The target is the lasso peptide biosynthesis B2 protein from Burkholderia.

Target sequence: MRYALSQHARLAYYEDDLIILTIYDNRFHLIKDISRDAVDALFEPMAGQRGSGLRDALRIMGVLEESCDRADTPPAGLRPQSYVEQRWMMPLTRHAPATFLGIAASLAALYRATLMIKLGGFRRIVSMRKGAARMAPGPIDVDGIVQASMANLNRVFACDVSGNRCLTYSLALTLLLRRKISNVVLVVGVRTRPFFSHAWVEVDGRVVSDAVDLRKNLAVILEV

Starting binder sequence: MSDFGGISYIDFEDDNLIFEFKGKKYKLDLDKVKERAGVDNDIVVISFNLFNGELPILVPDPEKNTIIKSFLSDDEDHDPDELDEIVAEELKEI

Folding the sequences together gives this model.
Amino acid sequence: MRYALSQHARLAYYEDDLIILTIYDNRFHLIKDISRDAVDALFEPMAGQRGSGLRDALRIMGVLEESCDRADTPPAGLRPQSYVEQRWMMPLTRHAPATFLGIAASLAALYRATLMIKLGGFRRIVSMRKGAARMAPGPIDVDGIVQASMANLNRVFACDVSGNRCLTYSLALTLLLRRKISNVVLVVGVRTRPFFSHAWVEVDGRVVSDAVDLRKNLAVILEV
Amino acid sequence: MSDFGGISYIDFEDDNLIFEFKGKKYKLDLDKVKERAGVDNDIVVISFNLFNGELPILVPDPEKNTIIKSFLSDDEDHDPDELDEIVAEELKEI
């Protein structure tokens, strides 16, 4: 008998702490001081009968489901190189002239991101459309598009007072960019001691809205 | 992060949960919670909603196939549980 990760659960392993995201109820779950061996054993076939205390706990929580054939991979874990500060700051951009259409699109994206978070949270976020991956053949100035979109979003976001500023900004930027380019990923990373979750945007595998080395210092728990 | 609905800080120090709720810091000895809960499973889960100010403590009980819960916030949506009395006795403001 094997267990598999629920499709609505995500795992991260940061130093010695296991972090679980349950998407449908917008919850993080922290379990301190979990050995690497216990994490690796989560998806191994049960030889005999006695499960680990961790596996049994996650089963009862609905994080793990029984599966006969599917094998999931345990989270790789992260030993960070540096400590990520708990404060988000709006990213710096190169100058770009404001356009009416750019500002209007940014307002719409910000409004939509705010509603998605308020009304559904992660459930809405994981359901958003992947965007223009099928629509963007040929040479495109990806960097120029990213910088113009961020410059316009920054102008309207300067008035935002929401409590989820990094998530709202990153989601709005994702919505804007997915109208124009492919390979836009919204990423959520976490750490413990103390707990911190952070959201950012990657384009073509690189961070565009934050420090370039976030994946080395926050355990990725969600990619959309 | 200031967007946890009133919970601004969640940390572990040795066997203690340290958290800040509505500007006050609290400390909870998780080993005593496990011991008093009487469950033969050494797992305590700190559960919280990123968008709302709830911080349930979960003690899963595999033998009874149930989860014992306690809430640390003043949430009216929570029904009392046996763990609530344990947490109320062990919780200390710091």

All structures and outcomes here are computed predictions, and none has been tested experimentally.

## Mutant 1

The starting binder is the first parent. What happens on changing its serine 47 to aspartate, phenylalanine 48 to proline and isoleucine 67 to valine? These respectively contact the target's His29; Phe28, Leu30 and Phe195; and Ile60 and Met61.

Prediction: The effect is strongly negative. Asp47 gains a salt bridge to target Arg27, but backbone hydrogen bonds to target Phe28 and Asn26 disappear. Proline lacks an amide hydrogen and probably disrupts the strand pairing.

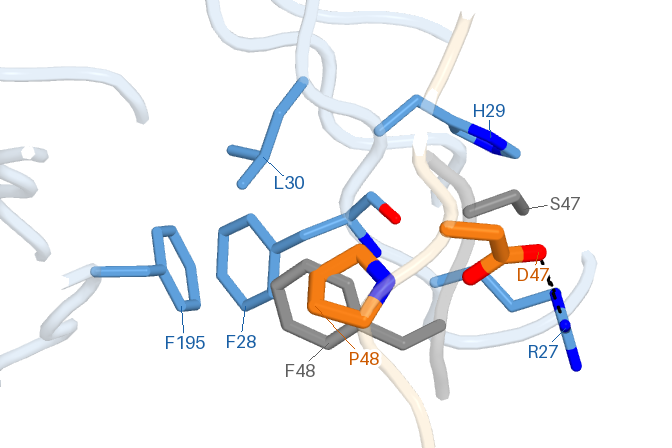
Phenylalanine 48 to proline and serine 47 to aspartate near target Arg27 and Phe28, with old side chains gray, new ones orange and target residues blue. In every panel, a dashed line is a polar contact in that particular model; the text follows the consensus of the predictions, so the two can differ.

## Mutant 2

Binder Phe12 and Phe48 both touch target Leu30, while Ser8 has no steady partner. What follows from changing serine 8 to aspartate and phenylalanines 12 and 48 to tyrosine?

Prediction: Binding is expected to weaken. Both tyrosines lose target Leu30, and Tyr48 keeps only its backbone bond to target Phe28. The hydroxyls may suit this nonpolar patch poorly.

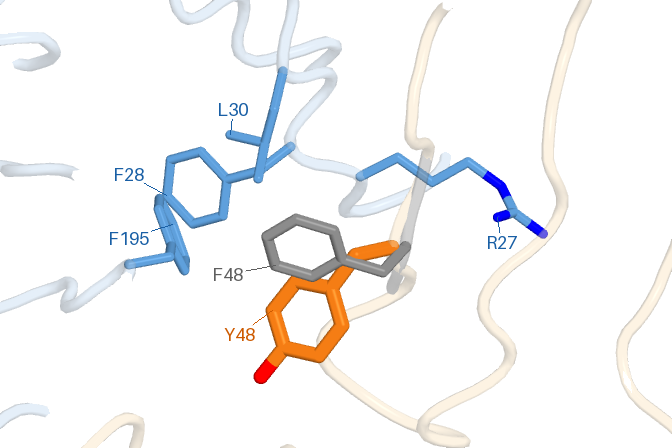
Phenylalanine 48 to tyrosine, near target Phe28, Leu30 and Phe195.

## Mutant 3

What about aspartate 11 to glutamate, phenylalanine 48 to leucine and isoleucine 67 to arginine? The parent's Asp11 rests against target Arg193 and Pro194; the other two cover nonpolar patches.

Prediction: The effect is negative. Glu11 keeps its partners, but Leu48 loses side-chain contact with target Phe28, and Arg67 leaves target Ile60 and Met61. Reduced hydrophobic burial is a plausible cause.

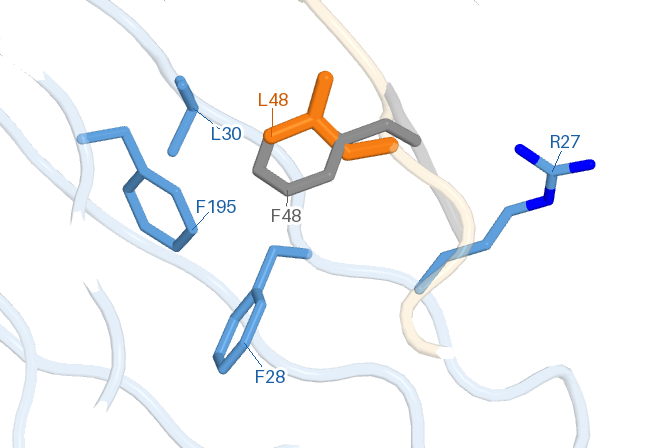
Phenylalanine 48 to leucine, near target Phe28, Leu30 and Phe195.

## Mutant 4

Binder Ser2 grazes target Gly163, Asp11 meets target Arg193 and Pro194, and Ile46 pairs backbones with target Leu30. How does changing serine 2 to histidine and both aspartate 11 and isoleucine 46 to tryptophan fare?

Prediction: This mutant is predicted to bind much more weakly. The contacts persist, and Trp46 even adds packing against target Leu30, so they do not explain the result.

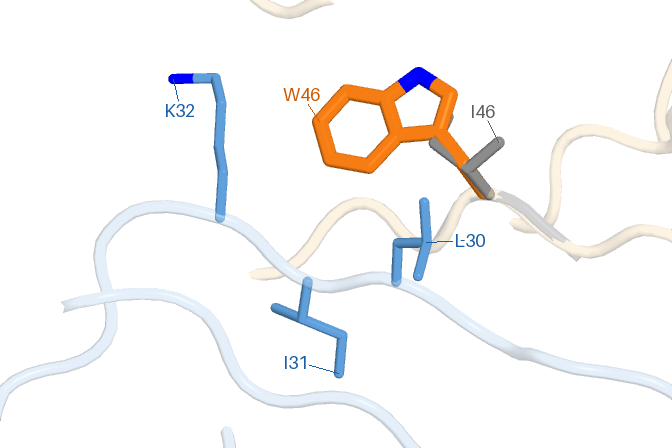
Isoleucine 46 to tryptophan, near target Leu30, Ile31 and Lys32.

## Mutant 5

What comes of changing aspartate 15 to tryptophan, serine 47 to glutamine and leucine 50 to histidine? Their respective target partners are Lys32, through a salt bridge; His29; and Asn26, Phe28 and Phe122.

Prediction: Modelled binding weakens. Gln47 adds a hydrogen bond to target Arg27, but the salt bridge goes, and His50 loses target Phe122 and the backbone bond to Asn26. These losses probably outweigh the gain.

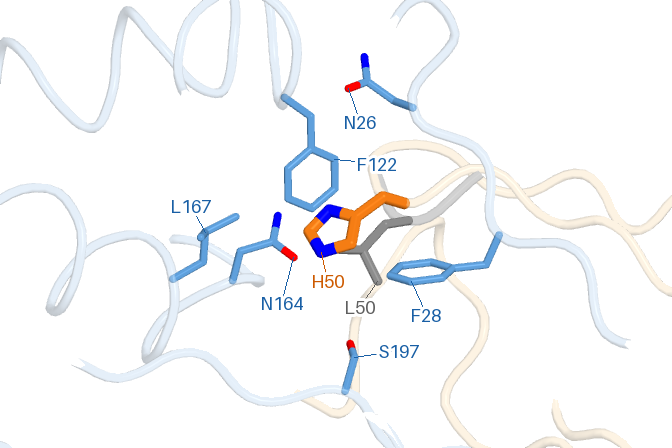
Leucine 50 to histidine, near target Asn26, Phe28 and Phe122.

## Mutant 6

Binder Phe51 sits among target residues including Ile117, Phe122 and Leu167, Asp11 by target Pro194, and Ile67 on target Ile60 and Met61. What is the effect of changing aspartate 11 to leucine, phenylalanine 51 to leucine and isoleucine 67 to phenylalanine?

Prediction: It is negative. The binder shifts, Leu51 misses target Ile117 and Leu167, and Phe67 finds no lasting contact. Shape may matter here as well as hydrophobicity.

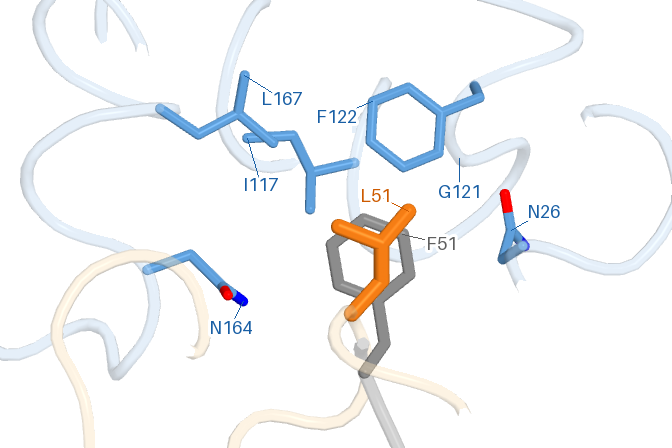
Phenylalanine 51 to leucine, near target Ile117, Phe122 and Leu167.

## Mutant 7

How does the binder respond to changing aspartate 3 to asparagine, phenylalanine 12 to alanine and isoleucine 46 to valine? These respectively touch the target's Asn164; Leu30 and Lys32; and Leu30 backbone.

Prediction: It is expected to bind far more weakly. Val46 keeps its backbone bond, but Asn3 disengages, and binder Ala12 and Phe48 both lose target Leu30. Removing the ring likely loosens a hydrophobic cluster.

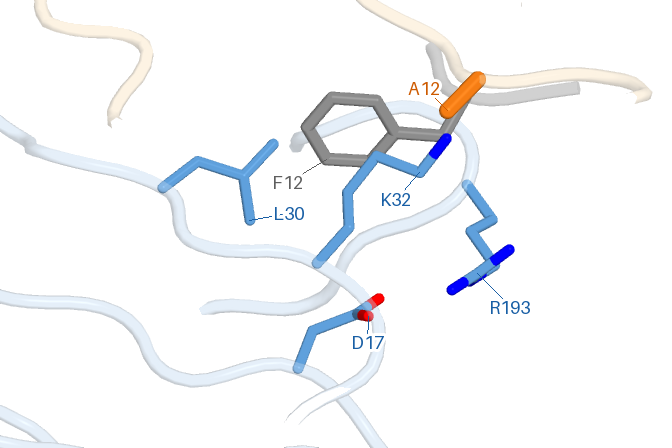
Phenylalanine 12 to alanine, near target Leu30 and Lys32.

## Mutant 8

Binder Tyr9 touches target Pro194, Asn49 hydrogen-bonds to target Asp25's backbone, and Asp61 brushes target Ile60. What happens with tyrosine 9 to tryptophan, asparagine 49 to leucine and aspartate 61 to valine?

Prediction: A large negative effect results. Trp9 keeps its partner, but Leu49 cannot form the side-chain hydrogen bond, and binder Glu54 loses its salt bridge to target Arg27. These polar losses may contribute.

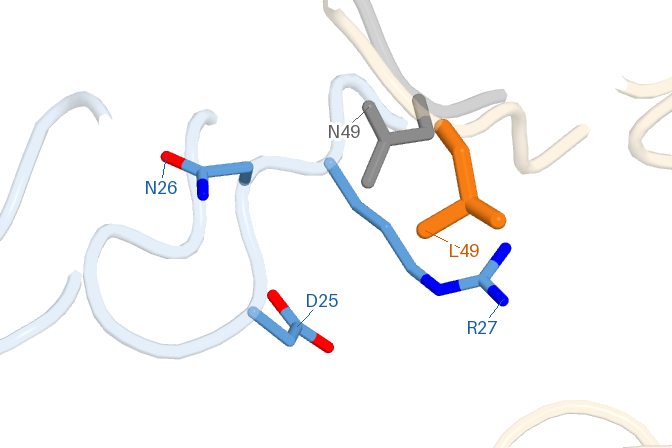
Asparagine 49 to leucine, near target Asp25, Asn26 and Arg27.

## Mutant 9

What about tyrosine 9 to asparagine, aspartate 11 to asparagine and leucine 50 to serine? The first two lie against target Pro194, and the third against target Phe28 and Phe122.

Prediction: Weaker binding is expected. Ser50 adds a hydrogen bond to target Asn26 but loses Phe122, and Asn9 makes only faint contact. The binder shifts and loses its bond to target Asp25, so the cost may be spread across several sites.

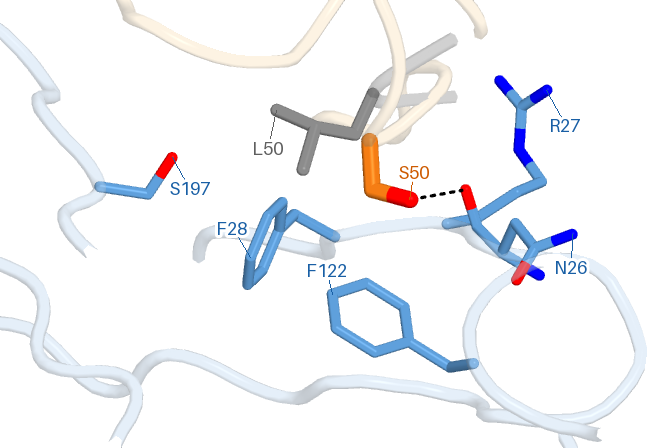
Leucine 50 to serine, near target Asn26, Phe28 and Phe122.

## Mutant 10

Binder Phe4, in a loop, leans on target Phe195, Asp11 meets target Arg193 and Pro194, and Ile68 has no steady partner. What follows from changing phenylalanine 4 to tyrosine, aspartate 11 to threonine and isoleucine 68 to histidine?

Prediction: The effect is positive, and this mutant becomes the parent. Tyr4 keeps the ring contact and adds a hydrogen bond to target Ser197. That is a plausible source of the gain, since Thr11 and His68 add no partners, though the changes are not separated.

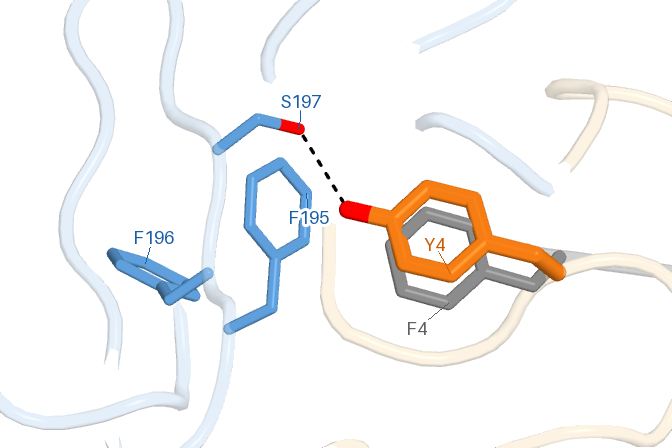
Phenylalanine 4 to tyrosine, near target Phe195 and Ser197.

## Mutant 11

What results from changing valine 45 to isoleucine, leucine 50 to phenylalanine and isoleucine 67 to proline? Their respective target partners are His29, Ile31 and Met61; Asn26, Phe28 and Phe122; and Ile60 and Met61.

Prediction: The mutant is predicted to bind more weakly than its new parent. The binder shifts, Ile45 loses target His29, and Pro67 disengages. Proline may distort its strand, though the two larger side chains could also contribute.

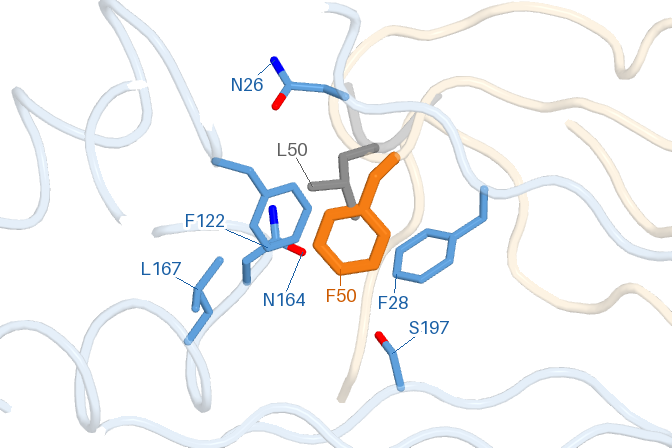
Leucine 50 to phenylalanine, near target Phe28 and Phe122.

## Mutant 12

Binder Phe51 touches target Asn26, Ile117 and Gly121, Glu54 pairs with target Arg27, and Pro62 meets target Asp56 and Ile60. How does changing phenylalanine 51 to lysine, glutamate 54 to isoleucine and proline 62 to alanine fare?

Prediction: The effect is roughly neutral, and the parent stays. The salt bridge and some packing vanish, while Lys51 hydrogen-bonds to target Lys118's backbone, perhaps compensating.

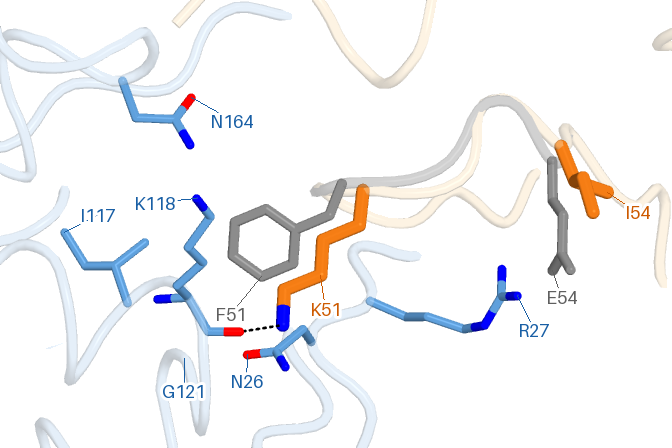
Phenylalanine 51 to lysine and glutamate 54 to isoleucine, near target Lys118 and Arg27.

## Mutant 13

What happens on changing tyrosine 4 to phenylalanine, asparagine 41 to serine and isoleucine 67 to proline? The first two hydrogen-bond to target Ser197 and Gly53, respectively; the third covers target Ile60 and Met61.

Prediction: Computed binding weakens. Phe4 settles against target residues including Cys166, Leu167 and Val188, but both hydrogen bonds go and Pro67 loses contact. The new packing apparently cannot make up the difference.

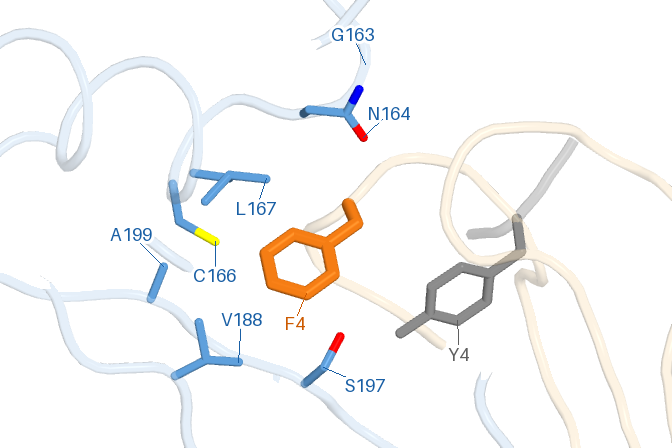
Tyrosine 4 to phenylalanine near target Leu167, Val188 and Ser197, with the old binder overlaid on the new pose.

## Mutant 14

Binder Ile46 pairs with target Leu30, Leu50 contacts target Asn26, Phe28 and Phe122, and Pro56 touches target Arg27. What comes of changing isoleucine 46 to valine, leucine 50 to alanine and proline 56 to alanine?

Prediction: This mutant is predicted to bind more tightly and becomes the parent. Val46 and Ala50 keep their backbone bonds, binder Ser47 gains a backbone hydrogen bond with target Arg27, and binder Phe51 takes over target Phe122. Smaller side chains may let the strand settle better, though no single change can be credited.

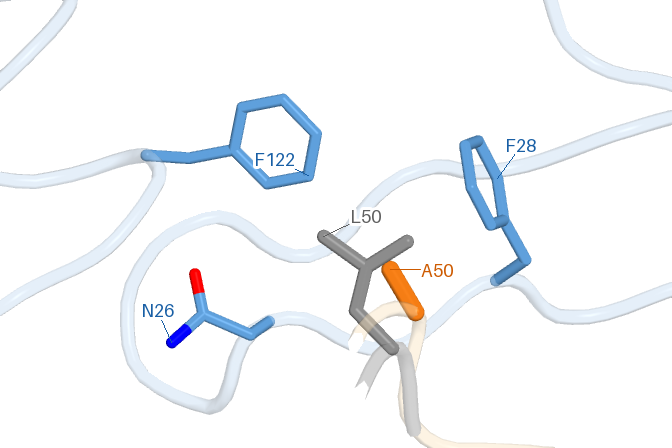
Leucine 50 to alanine, near target Asn26, Phe28 and Phe122.

## Mutant 15

What about valine 46 to histidine, leucine 58 to tyrosine and asparagine 65 to aspartate? Binder Val46 pairs with target Leu30, Leu58 grazes target His29 and Met61, and Asn65 brushes target Arg59 and Ile60.

Prediction: The effect is negative. Tyr58 hydrogen-bonds to target Arg27 and Asp65 forms a salt bridge with target Arg59, yet binder Met1 loses its backbone bond to target Ser197. The local contacts offer no clear explanation.

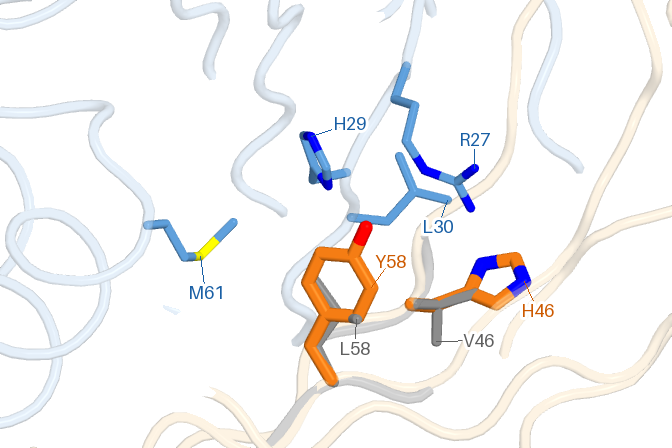
Valine 46 to histidine and leucine 58 to tyrosine, near target Arg27, His29 and Leu30.

## Mutant 16

Binder Met1 contacts target Asn164 and Ser197, Ser47 hydrogen-bonds to target Arg27 and His29, and Pro60 touches target Ala57 and Met61. What follows from changing methionine 1 to alanine, serine 47 to methionine and proline 60 to phenylalanine?

Prediction: Modelled binding is about unchanged, and the parent stays. Ala1 keeps the backbone bond to target Ser197. Packing by Met47 against target Arg27 and by Phe60 against target Ile60 may offset the serine's lost hydrogen bonds.

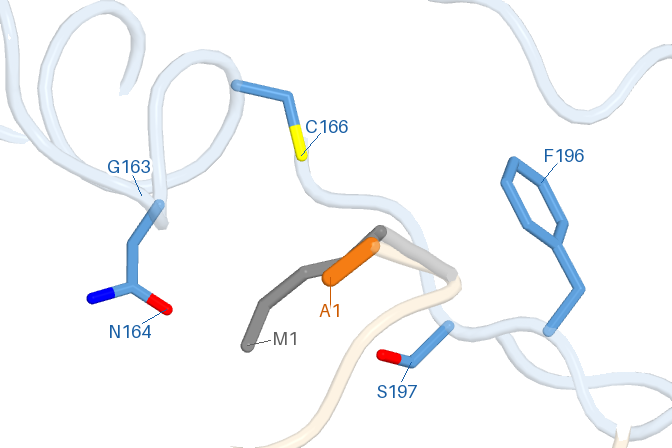
Methionine 1 to alanine, near target Asn164 and Ser197.

## Mutant 17

What is the effect of changing phenylalanine 12 to histidine, aspartate 15 to methionine and leucine 55 to methionine? Binder Phe12 touches target Leu30, Lys32 and Arg193, Asp15 pairs with that lysine, and Leu55 grazes target Arg27.

Prediction: It is strongly negative. His12 and Met15 leave their sites for target Pro194 and Arg193, respectively, and backbone bonds to target Phe195 and Ser197 disappear. The ring and salt bridge probably help anchor this region.

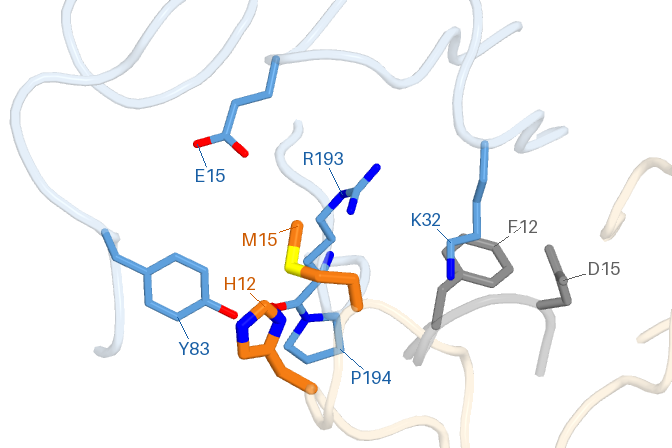
Phenylalanine 12 to histidine and aspartate 15 to methionine near target Lys32, Arg193 and Pro194, with the old binder overlaid on the new pose.

## What the predictions favor

Mutant 14 is the best design, predicted to bind far more tightly than the start. It carries Tyr4, Thr11 and His68 from mutant 10, plus Val46, Ala50 and Ala56.

Final binder sequence: MSDYGGISYITFEDDNLIFEFKGKKYKLDLDKVKERAGVDNDIVVVSFNAFNGELAILVPDPEKNTIHKSFLSDDEDHDPDELDEIVAEELKEI

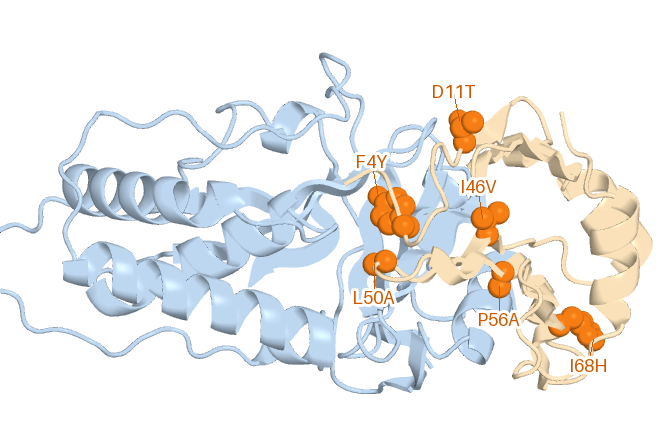
The final complex, with the target pale blue, the binder pale orange and side chains that differ from the start as orange spheres.

The predictions favor a binder whose residues 46 to 50 pair backbones with target Asn26 to Leu30, with phenylalanines at binder positions 12 and 48 covering target Leu30. Compact residues at 46 and 50 suit this arrangement. Polar support comes from binder Tyr4, Asp15 and Asn49, which reach target Ser197, Lys32 and Asp25, respectively. Aliphatic side chains at binder positions 43, 45 and 67 cover the target helix bearing Ala57, Ile60 and Met61.

Because every mutant combines changes, the cautions are inferences: avoid proline in the binder's contact strands, replacements for Phe12, Phe48 or Ile67, and rings at 46 or 50. An added salt bridge or a larger side chain does not ensure tighter predicted binding, particularly when backbone hydrogen bonds are lost alongside it.